Client: The target is tRNA 2-thiouridine synthesizing protein E from Candidatus Kentron sp. FW: MTESMQDIMHPGANSGSDPDFPHAPEGWTRSDAERIAKEEGITLTDEHWGVIHDMQEFYDKHPEPHIHVRELNDALEEKYHINGGIKHLYQLFSGGPTVQGCRIAGLKLPIEGEDHS

The starting design is an antibody Fv: VH: EVQLQESGPSLVKPSQTLSLTCSVTGDSITSNYWSWIRKFPGNKLEYMGYIDYDGDTYYHPSLKSRISITRDTSKNQYYLQLNSVTTEDTATYYCARFLLDYWGQGTSVTVSS VL: DIVLTQSPATLSVTPGDSVSLSCRASQSVDFALHWYQQKSHESPRLLIKYAFISVSGIPSRFSGSGSGTDFTLSINSVETEDFGMYFCQQSFLMPFTFGGGTKLEIK

Predicted complex (target, then binder):
Amino acid sequence: MTESMQDIMHPGANSGSDPDFPHAPEGWTRSDAERIAKEEGITLTDEHWGVIHDMQEFYDKHPEPHIHVRELNDALEEKYHINGGIKHLYQLFSGGPTVQGCRIAGLKLPIEGEDHS
Amino acid sequence: EVQLQESGPSLVKPSQTLSLTCSVTGDSITSNYWSWIRKFPGNKLEYMGYIDYDGDTYYHPSLKSRISITRDTSKNQYYLQLNSVTTEDTATYYCARFLLDYWGQGTSVTVSS
Amino acid sequence: DIVLTQSPATLSVTPGDSVSLSCRASQSVDFALHWYQQKSHESPRLLIKYAFISVSGIPSRFSGSGSGTDFTLSINSVETEDFGMYFCQQSFLMPFTFGGGTKLEIK
């Protein structure tokens, strides 16, 4: 914990994003993701990491306030339909691929209401 | 085991502010999202809003001019304030963890002169 | 807001019967539909999350199915402790919304 914060503050650490997660939000680490996942009772597999990567990429390419739940779900379903589609994502993230996925990926929930924006 | 318990007054006069406390044990309020829900006479349930792990909030659009959800992380508590209440705010109020898997026992609030 | 319509409003059955409760959404909520039981003077109790995922500690006679706009809660062989109100709730879009409920009562 303390060592992780000091590593972040070191000059060499400040320039590197995780090369496997180039779209990660500022300050996100895999250690944070694993800690949150453990608290929620899931173990992150390679498939989980793939979904996390894809969600971060989607957010990077669709900045707030333009994040819409249906567009996110459509993009994920298109990529994962051969693995059982959107239902498979709910099996993978039993706390919900959007809610649980956003927490683990360091993303704010898409807050799309009935507005006409 | 996660447990939530609401506390606050059972009677509030019109035009006053309703203030409720949710005390959480078995989980840290900084590790999840935390909600307020109310149930009107006649069994209608309304989701009021949440506070997330960073202290950011969401409010139901119909309430956002009158509602405030805050927290005290040192007490592991979060709070509901509803301003300018009317008799239409008479309901049982619940706190719950975000995905509504753990609920408090509920507290009945009557708005009456 | 996404409107959830539950039917029937009241379901009268004898213990041992098998029943199905319906919840229909005004627009697709994918699998983000949850079922709760609420007995008199108690808080709601989560039974099924995400349409089909069983909650730990809930009797296996409760099961859920459906996706999109049409969802079903099934109770195989109703027991006397199952009587009460049943609500569906969607978590697909804010604000979260609830159905009007189905009352399960003894015939």

How does it sit?

Consultant: All structures and outcomes here are computed, and none has been tested experimentally. Numbering is sequential along each chain; binder residues are marked VH or VL, and the rest are the target's.

VH Asp52, VH Asp54 and VH Asp56 form salt bridges with Lys108. VH Tyr33, VH Phe98 and VH Leu99 cover the patch around Val99, Arg103 and Leu109. VL Phe31, VL Tyr50 and VL Phe52 lie along the stretch from Ile86 to Gly96, while VL Phe92 and VL Leu93 meet Val69.

Client: How does methionine in place of VL Phe31, which rests against Ile86, Lys87 and Tyr90, compare with the start?

Consultant: Its predicted affinity falls short, so the start remains our reference, the best design so far. No reliable pose emerges; a flexible chain may fill that site less well than a flat ring.

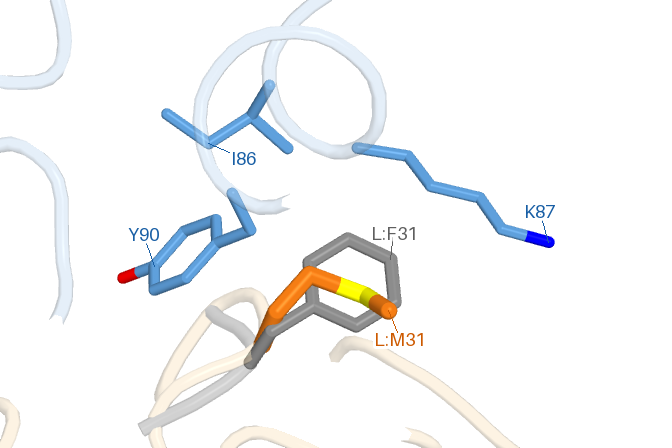
Methionine (orange) in place of VL Phe31 (gray), with the target's Ile86, Lys87 and Tyr90 in blue. These views use one predicted model apiece and draw its polar contacts as dashes; the text goes by what most predictions agree on, which may be fewer bonds.

Client: Would you keep glutamine in place of VH Asn32, which grazes Arg103, with aspartate in place of VH Leu99, which contacts Val99?

Consultant: Keep them as the new reference; predicted binding improves. VH Asp99 forms a salt bridge with Arg103, while VH Gln32 only brushes Glu40 and Arg103. The charge pair plausibly outweighs hydrogen bonds lost elsewhere, though neither replacement is tested alone.

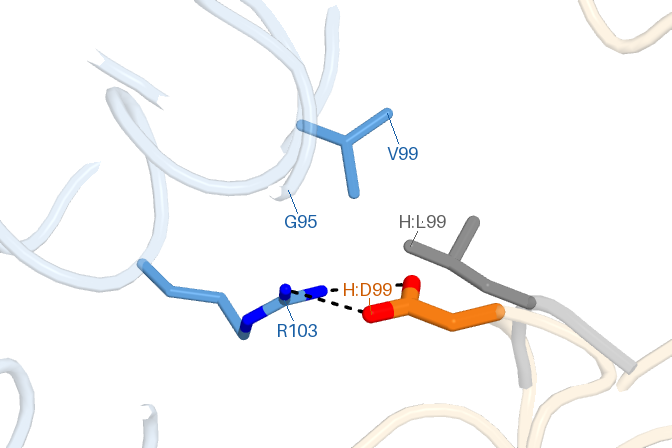
Aspartate in place of VH Leu99, with Gly95, Val99 and Arg103.

Client: Does leucine in place of VH Tyr33, with lysine in place of VL Phe31, strengthen binding?

Consultant: The tyrosine contacts Leu109 and hydrogen-bonds to its backbone; the phenylalanine covers Ile86, Lys87 and Tyr90. Predicted binding weakens greatly, with no dependable pose. Leucine cannot make that bond, and lysine may be repelled by Lys87.

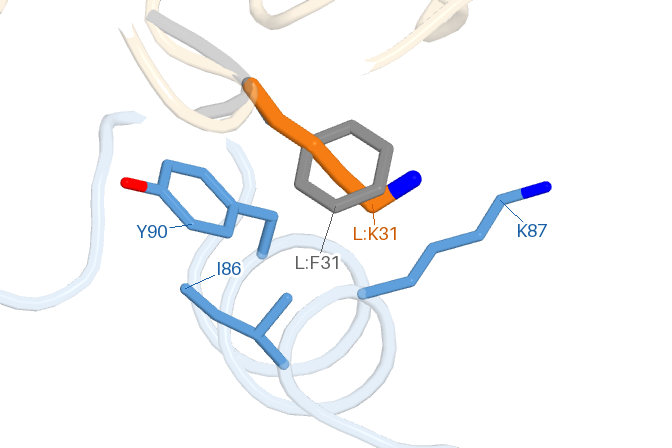
Lysine in place of VL Phe31, overlaid on the earlier pose with Ile86, Lys87 and Tyr90.

Client: Should I prioritize histidine in place of VL Leu93, which now lacks a steady contact?

Consultant: Yes; predicted binding rises, and this becomes the reference. Histidine lies against Glu112 and hydrogen-bonds to it. The pose shifts, adding a backbone hydrogen bond between VH Thr30 and Gln6 and bringing VH Tyr53 onto Met9. A polar ring seems to suit this position.

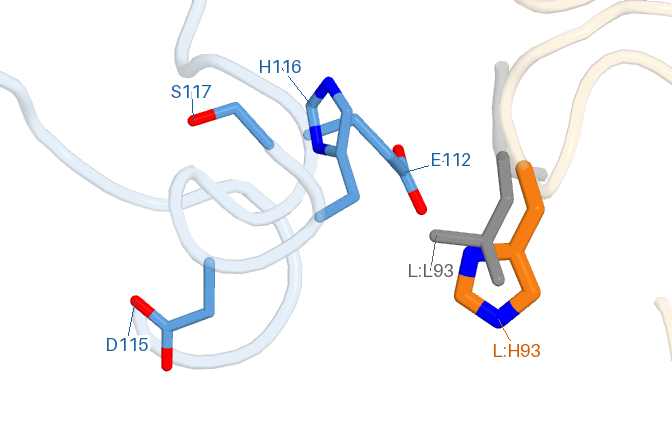
Histidine in place of VL Leu93, with Glu112, Asp115 and His116.

Client: How does leucine in place of VH Gln32, which skims Glu40 and Arg103, compare?

Consultant: It falls far short in predicted affinity. Leucine settles against Arg103, but the binder moves and loses its contacts with Met5, Gln6 and Met9. These charged surroundings probably prefer a polar side chain.

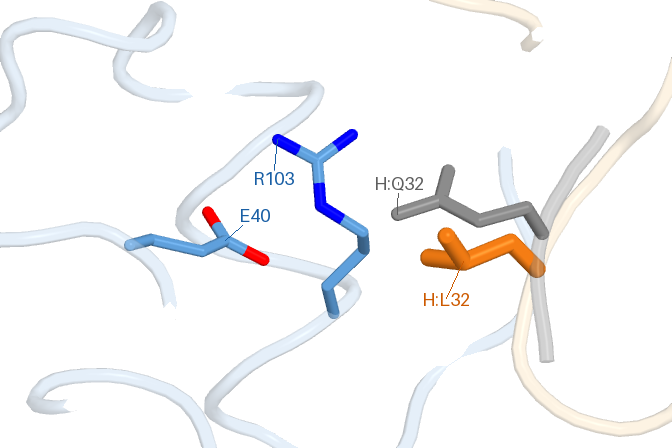
Leucine in place of VH Gln32, with Glu40 and Arg103.

Client: Would you keep glycine in place of VH Tyr53 with leucine in place of VL Met94?

Consultant: The tyrosine lies on Met5 and Met9; the methionine contacts Glu112 and bonds to it through its backbone. Drop the variant; modelled binding suffers. Glycine holds nothing, leucine touches Glu112 without the hydrogen bond, and the Gln6 bond goes. Any of these losses could matter.

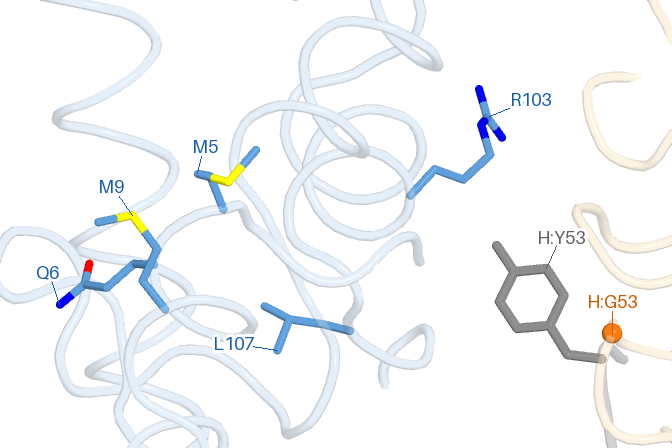
Glycine in place of VH Tyr53, with Met5, Gln6 and Met9.

Client: Does serine in place of VH Asp54, with methionine in place of VL Phe92, bring stronger binding?

Consultant: The aspartate engages His10 and Lys108; the phenylalanine grazes Glu112. Predicted binding roughly matches the reference, which stays. Serine only brushes Lys108, and methionine skims Val69, Asn73 and Glu112. Neighboring aspartates may suffice to hold Lys108.

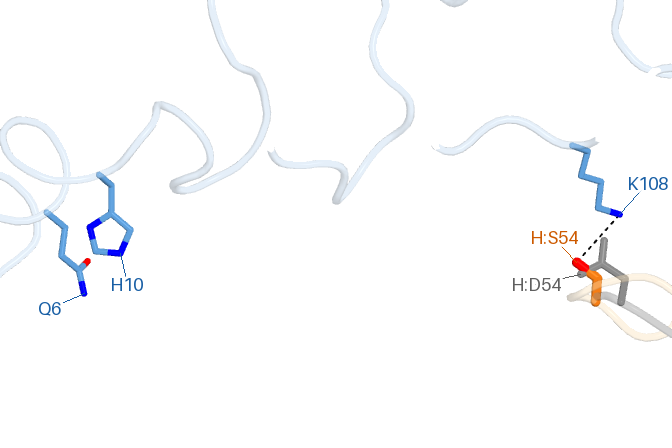
Serine in place of VH Asp54, with Gln6, His10 and Lys108.

Client: Should I prioritize glutamate in place of VH Asp52, a partner of Lys108, with leucine in place of VH Tyr53, which covers Met5 and Met9?

Consultant: No; predicted binding falls sharply. Glutamate keeps the salt bridge, but leucine moves to Arg103, the hydrogen bonds to Gln6 and Leu109 disappear, and VH Asp27 nears the like-charged Glu39. Either replacement could drive that shift.

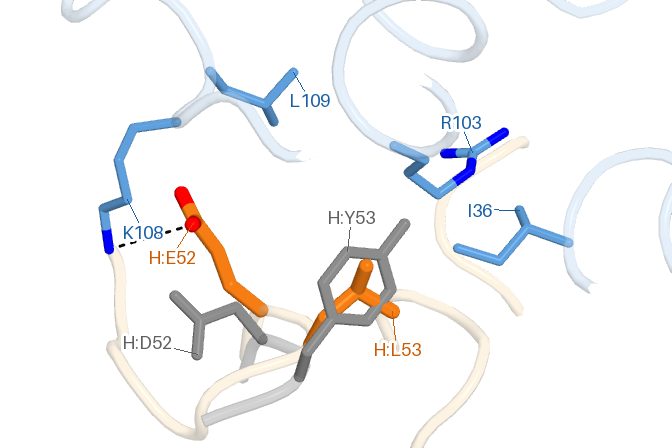
Leucine in place of VH Tyr53 and glutamate in place of VH Asp52, with Arg103, Lys108 and Leu109, the old binder overlaid on the new pose.

Client: How does glutamine in place of VH Asp54, with tryptophan in place of VH Phe98, compare?

Consultant: The aspartate holds His10 and Lys108; the phenylalanine sits against Val99 and Leu109. The variant is predicted to bind far less well, and its pose is uncertain. Since serine is tolerated at VH position 54, I suspect tryptophan's bulk, but cannot separate the two.

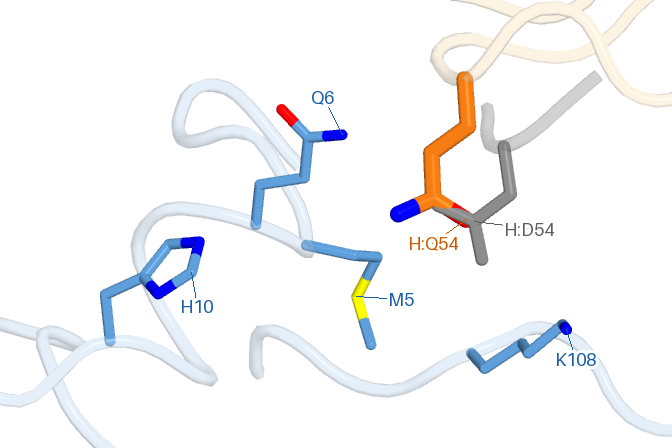
Glutamine in place of VH Asp54, with Gln6, His10 and Lys108.

Client: Would you keep serine in place of VL Tyr50 with methionine in place of VL Phe92?

Consultant: The tyrosine spans Tyr90, Gly95 and Gly96, bonding to the Gly95 backbone; the phenylalanine grazes Glu112. Drop this one; computed binding suffers. In a shifted pose, serine touches Tyr90 and bonds to the Ser94 backbone but leaves the glycines, while methionine makes only glancing contacts. Methionine is tolerated in the earlier pairing, so the missing tyrosine is the likelier cause.

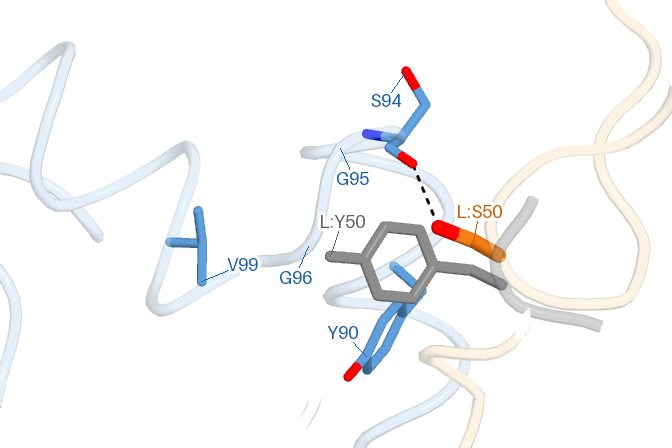
Serine in place of VL Tyr50, with Tyr90, Ser94, Gly95 and Gly96.

Client: Does phenylalanine in place of VH Tyr53, with arginine in place of VL Asp30, strengthen binding?

Consultant: The tyrosine contacts Met5 and Met9; the aspartate sits near the like-charged Glu77. Predicted binding is about level, so the reference stands. Arginine forms salt bridges with Asp74 and Glu77, phenylalanine moves to Lys108, and the Gln6 bond is lost. Gains and losses may cancel.

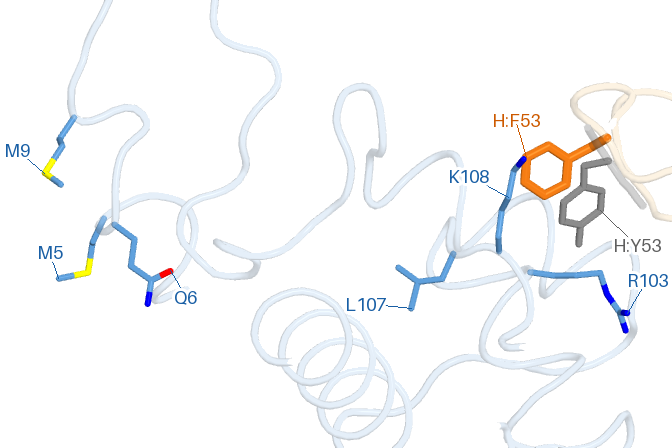
Phenylalanine in place of VH Tyr53, with Met5, Met9 and Lys108.

Client: Should I prioritize glutamate in place of VL Asp30, beside Glu77?

Consultant: There is no particular reason to; expected binding is essentially unchanged. Glutamate adds a hydrogen bond to Tyr90, but the likely repulsion from Glu77 remains.

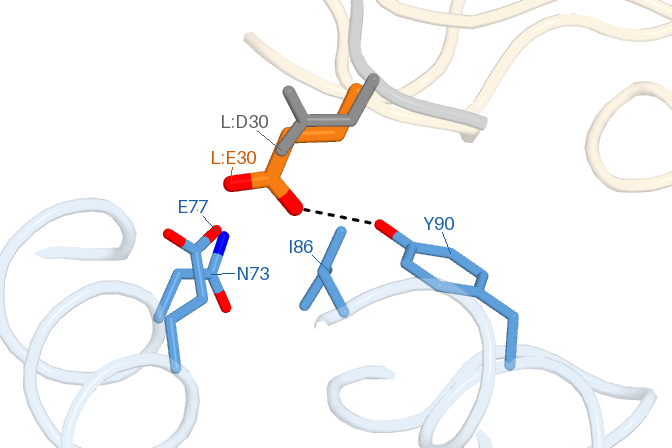
Glutamate in place of VL Asp30, with Asn73, Glu77 and Tyr90.

Client: How does isoleucine in place of VH Tyr33, which holds Leu109, fare with asparagine in place of VL Asp30, near Glu77?

Consultant: It falls short of the reference in predicted affinity. Asparagine hydrogen-bonds to Glu77, but isoleucine scarcely reaches Leu109, and the binder shifts off Met5, Gln6 and Met9. Losing tyrosine's ring and hydroxyl probably outweighs the relieved repulsion.

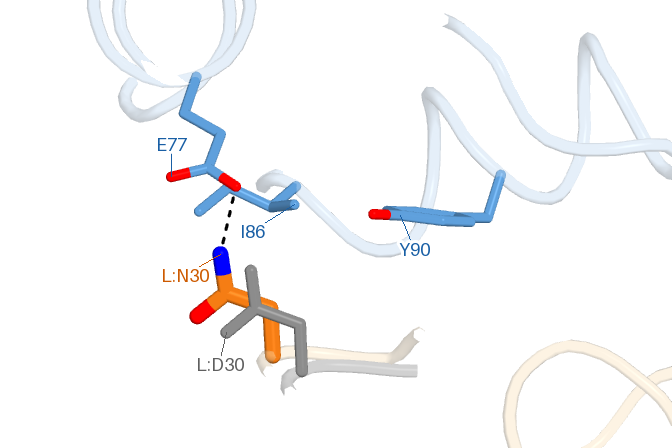
Asparagine in place of VL Asp30, with Glu77, Ile86 and Tyr90.

Client: Would you keep valine in place of VH Tyr53, on Met5 and Met9, with arginine in place of VL Phe92, which brushes Glu112?

Consultant: Either way; predicted binding hardly moves, and the reference stays. The pose shifts, valine finds no steady partner, and arginine approaches the like-charged Arg70. The contacts don't explain why this costs so little.

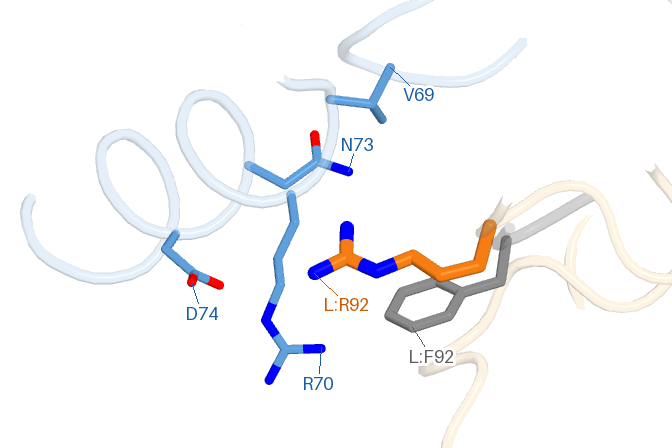
Arginine in place of VL Phe92, with Val69, Arg70, Asn73 and Asp74.

Client: Does aspartate in place of VH Ser31, which lightly touches Glu3, Ser4 and Met5, bring stronger binding?

Consultant: No, modelled binding weakens. Aspartate makes no lasting contact, perhaps because Glu3 repels it.

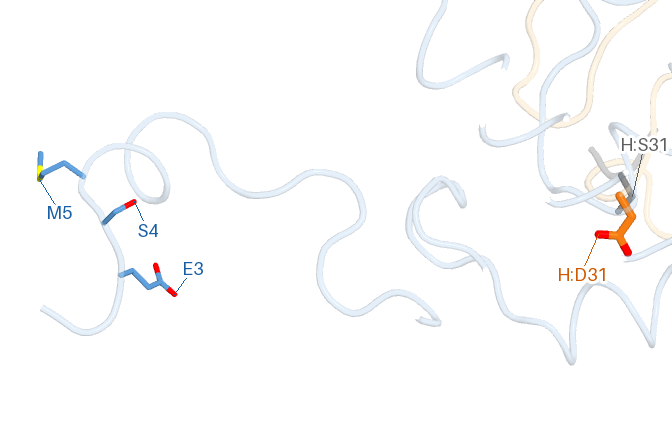
Aspartate in place of VH Ser31, with Glu3, Ser4 and Met5.

Client: Should I prioritize histidine in place of VH Tyr59, which has no steady contact, with tyrosine in place of VL His93, which bonds to Glu112?

Consultant: Yes; predicted binding rises, making this the reference. VL Tyr93 lies against Val69 and hydrogen-bonds to Arg70. The binder shifts off Met5, Gln6 and Met9, while Arg70 gains a salt bridge with VL Asp30 and a bond to the VL Ser28 backbone. VH His59 still has no partner, so the tyrosine is the likelier contributor, though it is not tested alone.

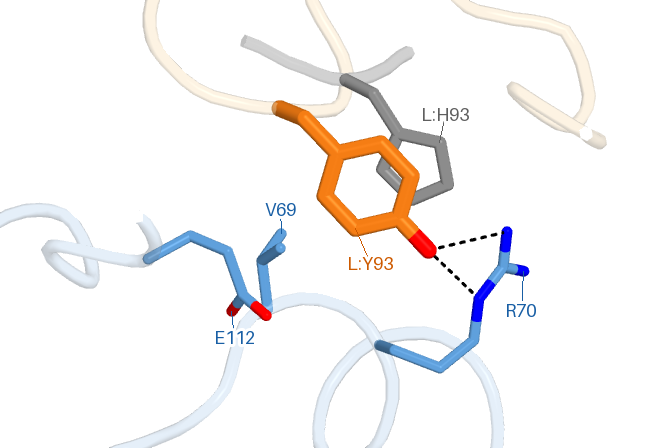
Tyrosine in place of VL His93, with Val69, Arg70 and Glu112.

Client: How does serine in place of VH Tyr53, now against Lys108, fare with tyrosine in place of VL Phe31, on Ile86, Lys87 and Tyr90?

Consultant: Its predicted affinity is below the reference's. The new tyrosine keeps the same neighbors, while serine loses Lys108. That lost packing may be responsible, though the added hydroxyl could also carry a cost.

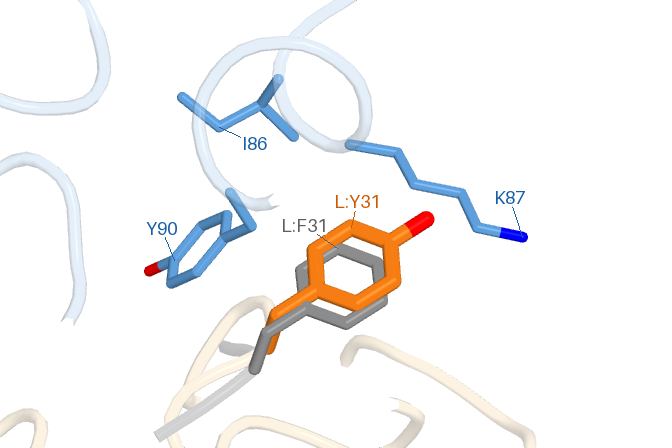
Tyrosine in place of VL Phe31, with Ile86, Lys87 and Tyr90.

Client: Would you keep valine in place of VH Tyr58, which has no stable contact, with tyrosine in place of VL Phe52, on Lys87, Tyr90 and Gln91?

Consultant: Drop it; predicted binding suffers badly. The new tyrosine retains only Lys87, valine finds no partner, and the shifted pose breaks the bond from VH Tyr33 to Leu109. The hydroxyl may fit poorly, or valine may unsettle its loop.

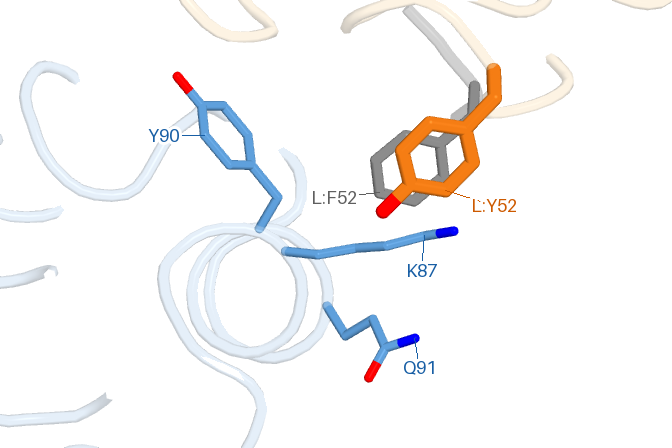
Tyrosine in place of VL Phe52, with Lys87, Tyr90 and Gln91.

Client: Which design is best overall?

Consultant: The one carrying VH Gln32, VH His59, VH Asp99 and VL Tyr93. It is predicted to bind far better than the start, with a confidently modelled interface: VH: EVQLQESGPSLVKPSQTLSLTCSVTGDSITSQYWSWIRKFPGNKLEYMGYIDYDGDTYHHPSLKSRISITRDTSKNQYYLQLNSVTTEDTATYYCARFDLDYWGQGTSVTVSS VL: DIVLTQSPATLSVTPGDSVSLSCRASQSVDFALHWYQQKSHESPRLLIKYAFISVSGIPSRFSGSGSGTDFTLSINSVETEDFGMYFCQQSFYMPFTFGGGTKLEIK

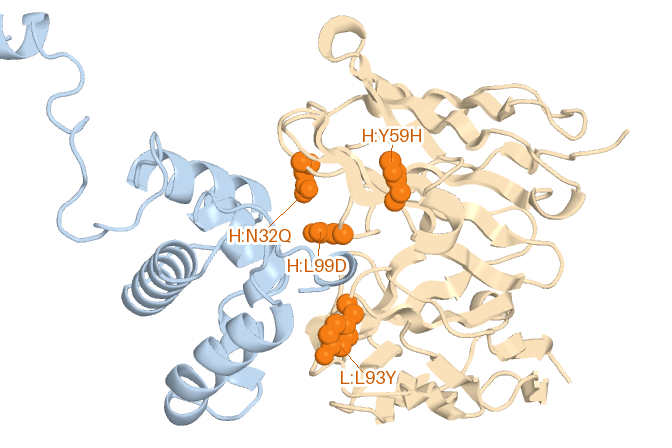
The whole final complex, target pale blue and binder pale orange, with side chains that differ from the start as orange spheres.

Client: What does this target want from a binder?

Consultant: The predictions favor acidic side chains facing its basic ones: VH Asp99 at Arg103, VL Asp30 at Arg70, and VH Asp52, VH Asp54 and VH Asp56 around Lys108. They also favor aromatic rings, with VL Phe31 and VL Phe52 around Lys87 and Tyr90, and VH Phe98 on Val99 and Leu109. Tyrosine suits sites offering both packing and a hydrogen bond: VH Tyr33 at Leu109, VL Tyr50 at Gly95, and VL Tyr93 at Val69 and Arg70.

VL positions 30 and 92 appear tolerant, and VH positions 53 and 54 accept some replacements. The predictions argue against leucine at VH 32, aspartate at VH 31 and methionine at VL 31. Less certainly, because the replacements come in pairs, they disfavor removing the rings of VH Tyr33 or VL Tyr50, enlarging VH Phe98 or VL Phe52, and shrinking VH Tyr53 to glycine or serine.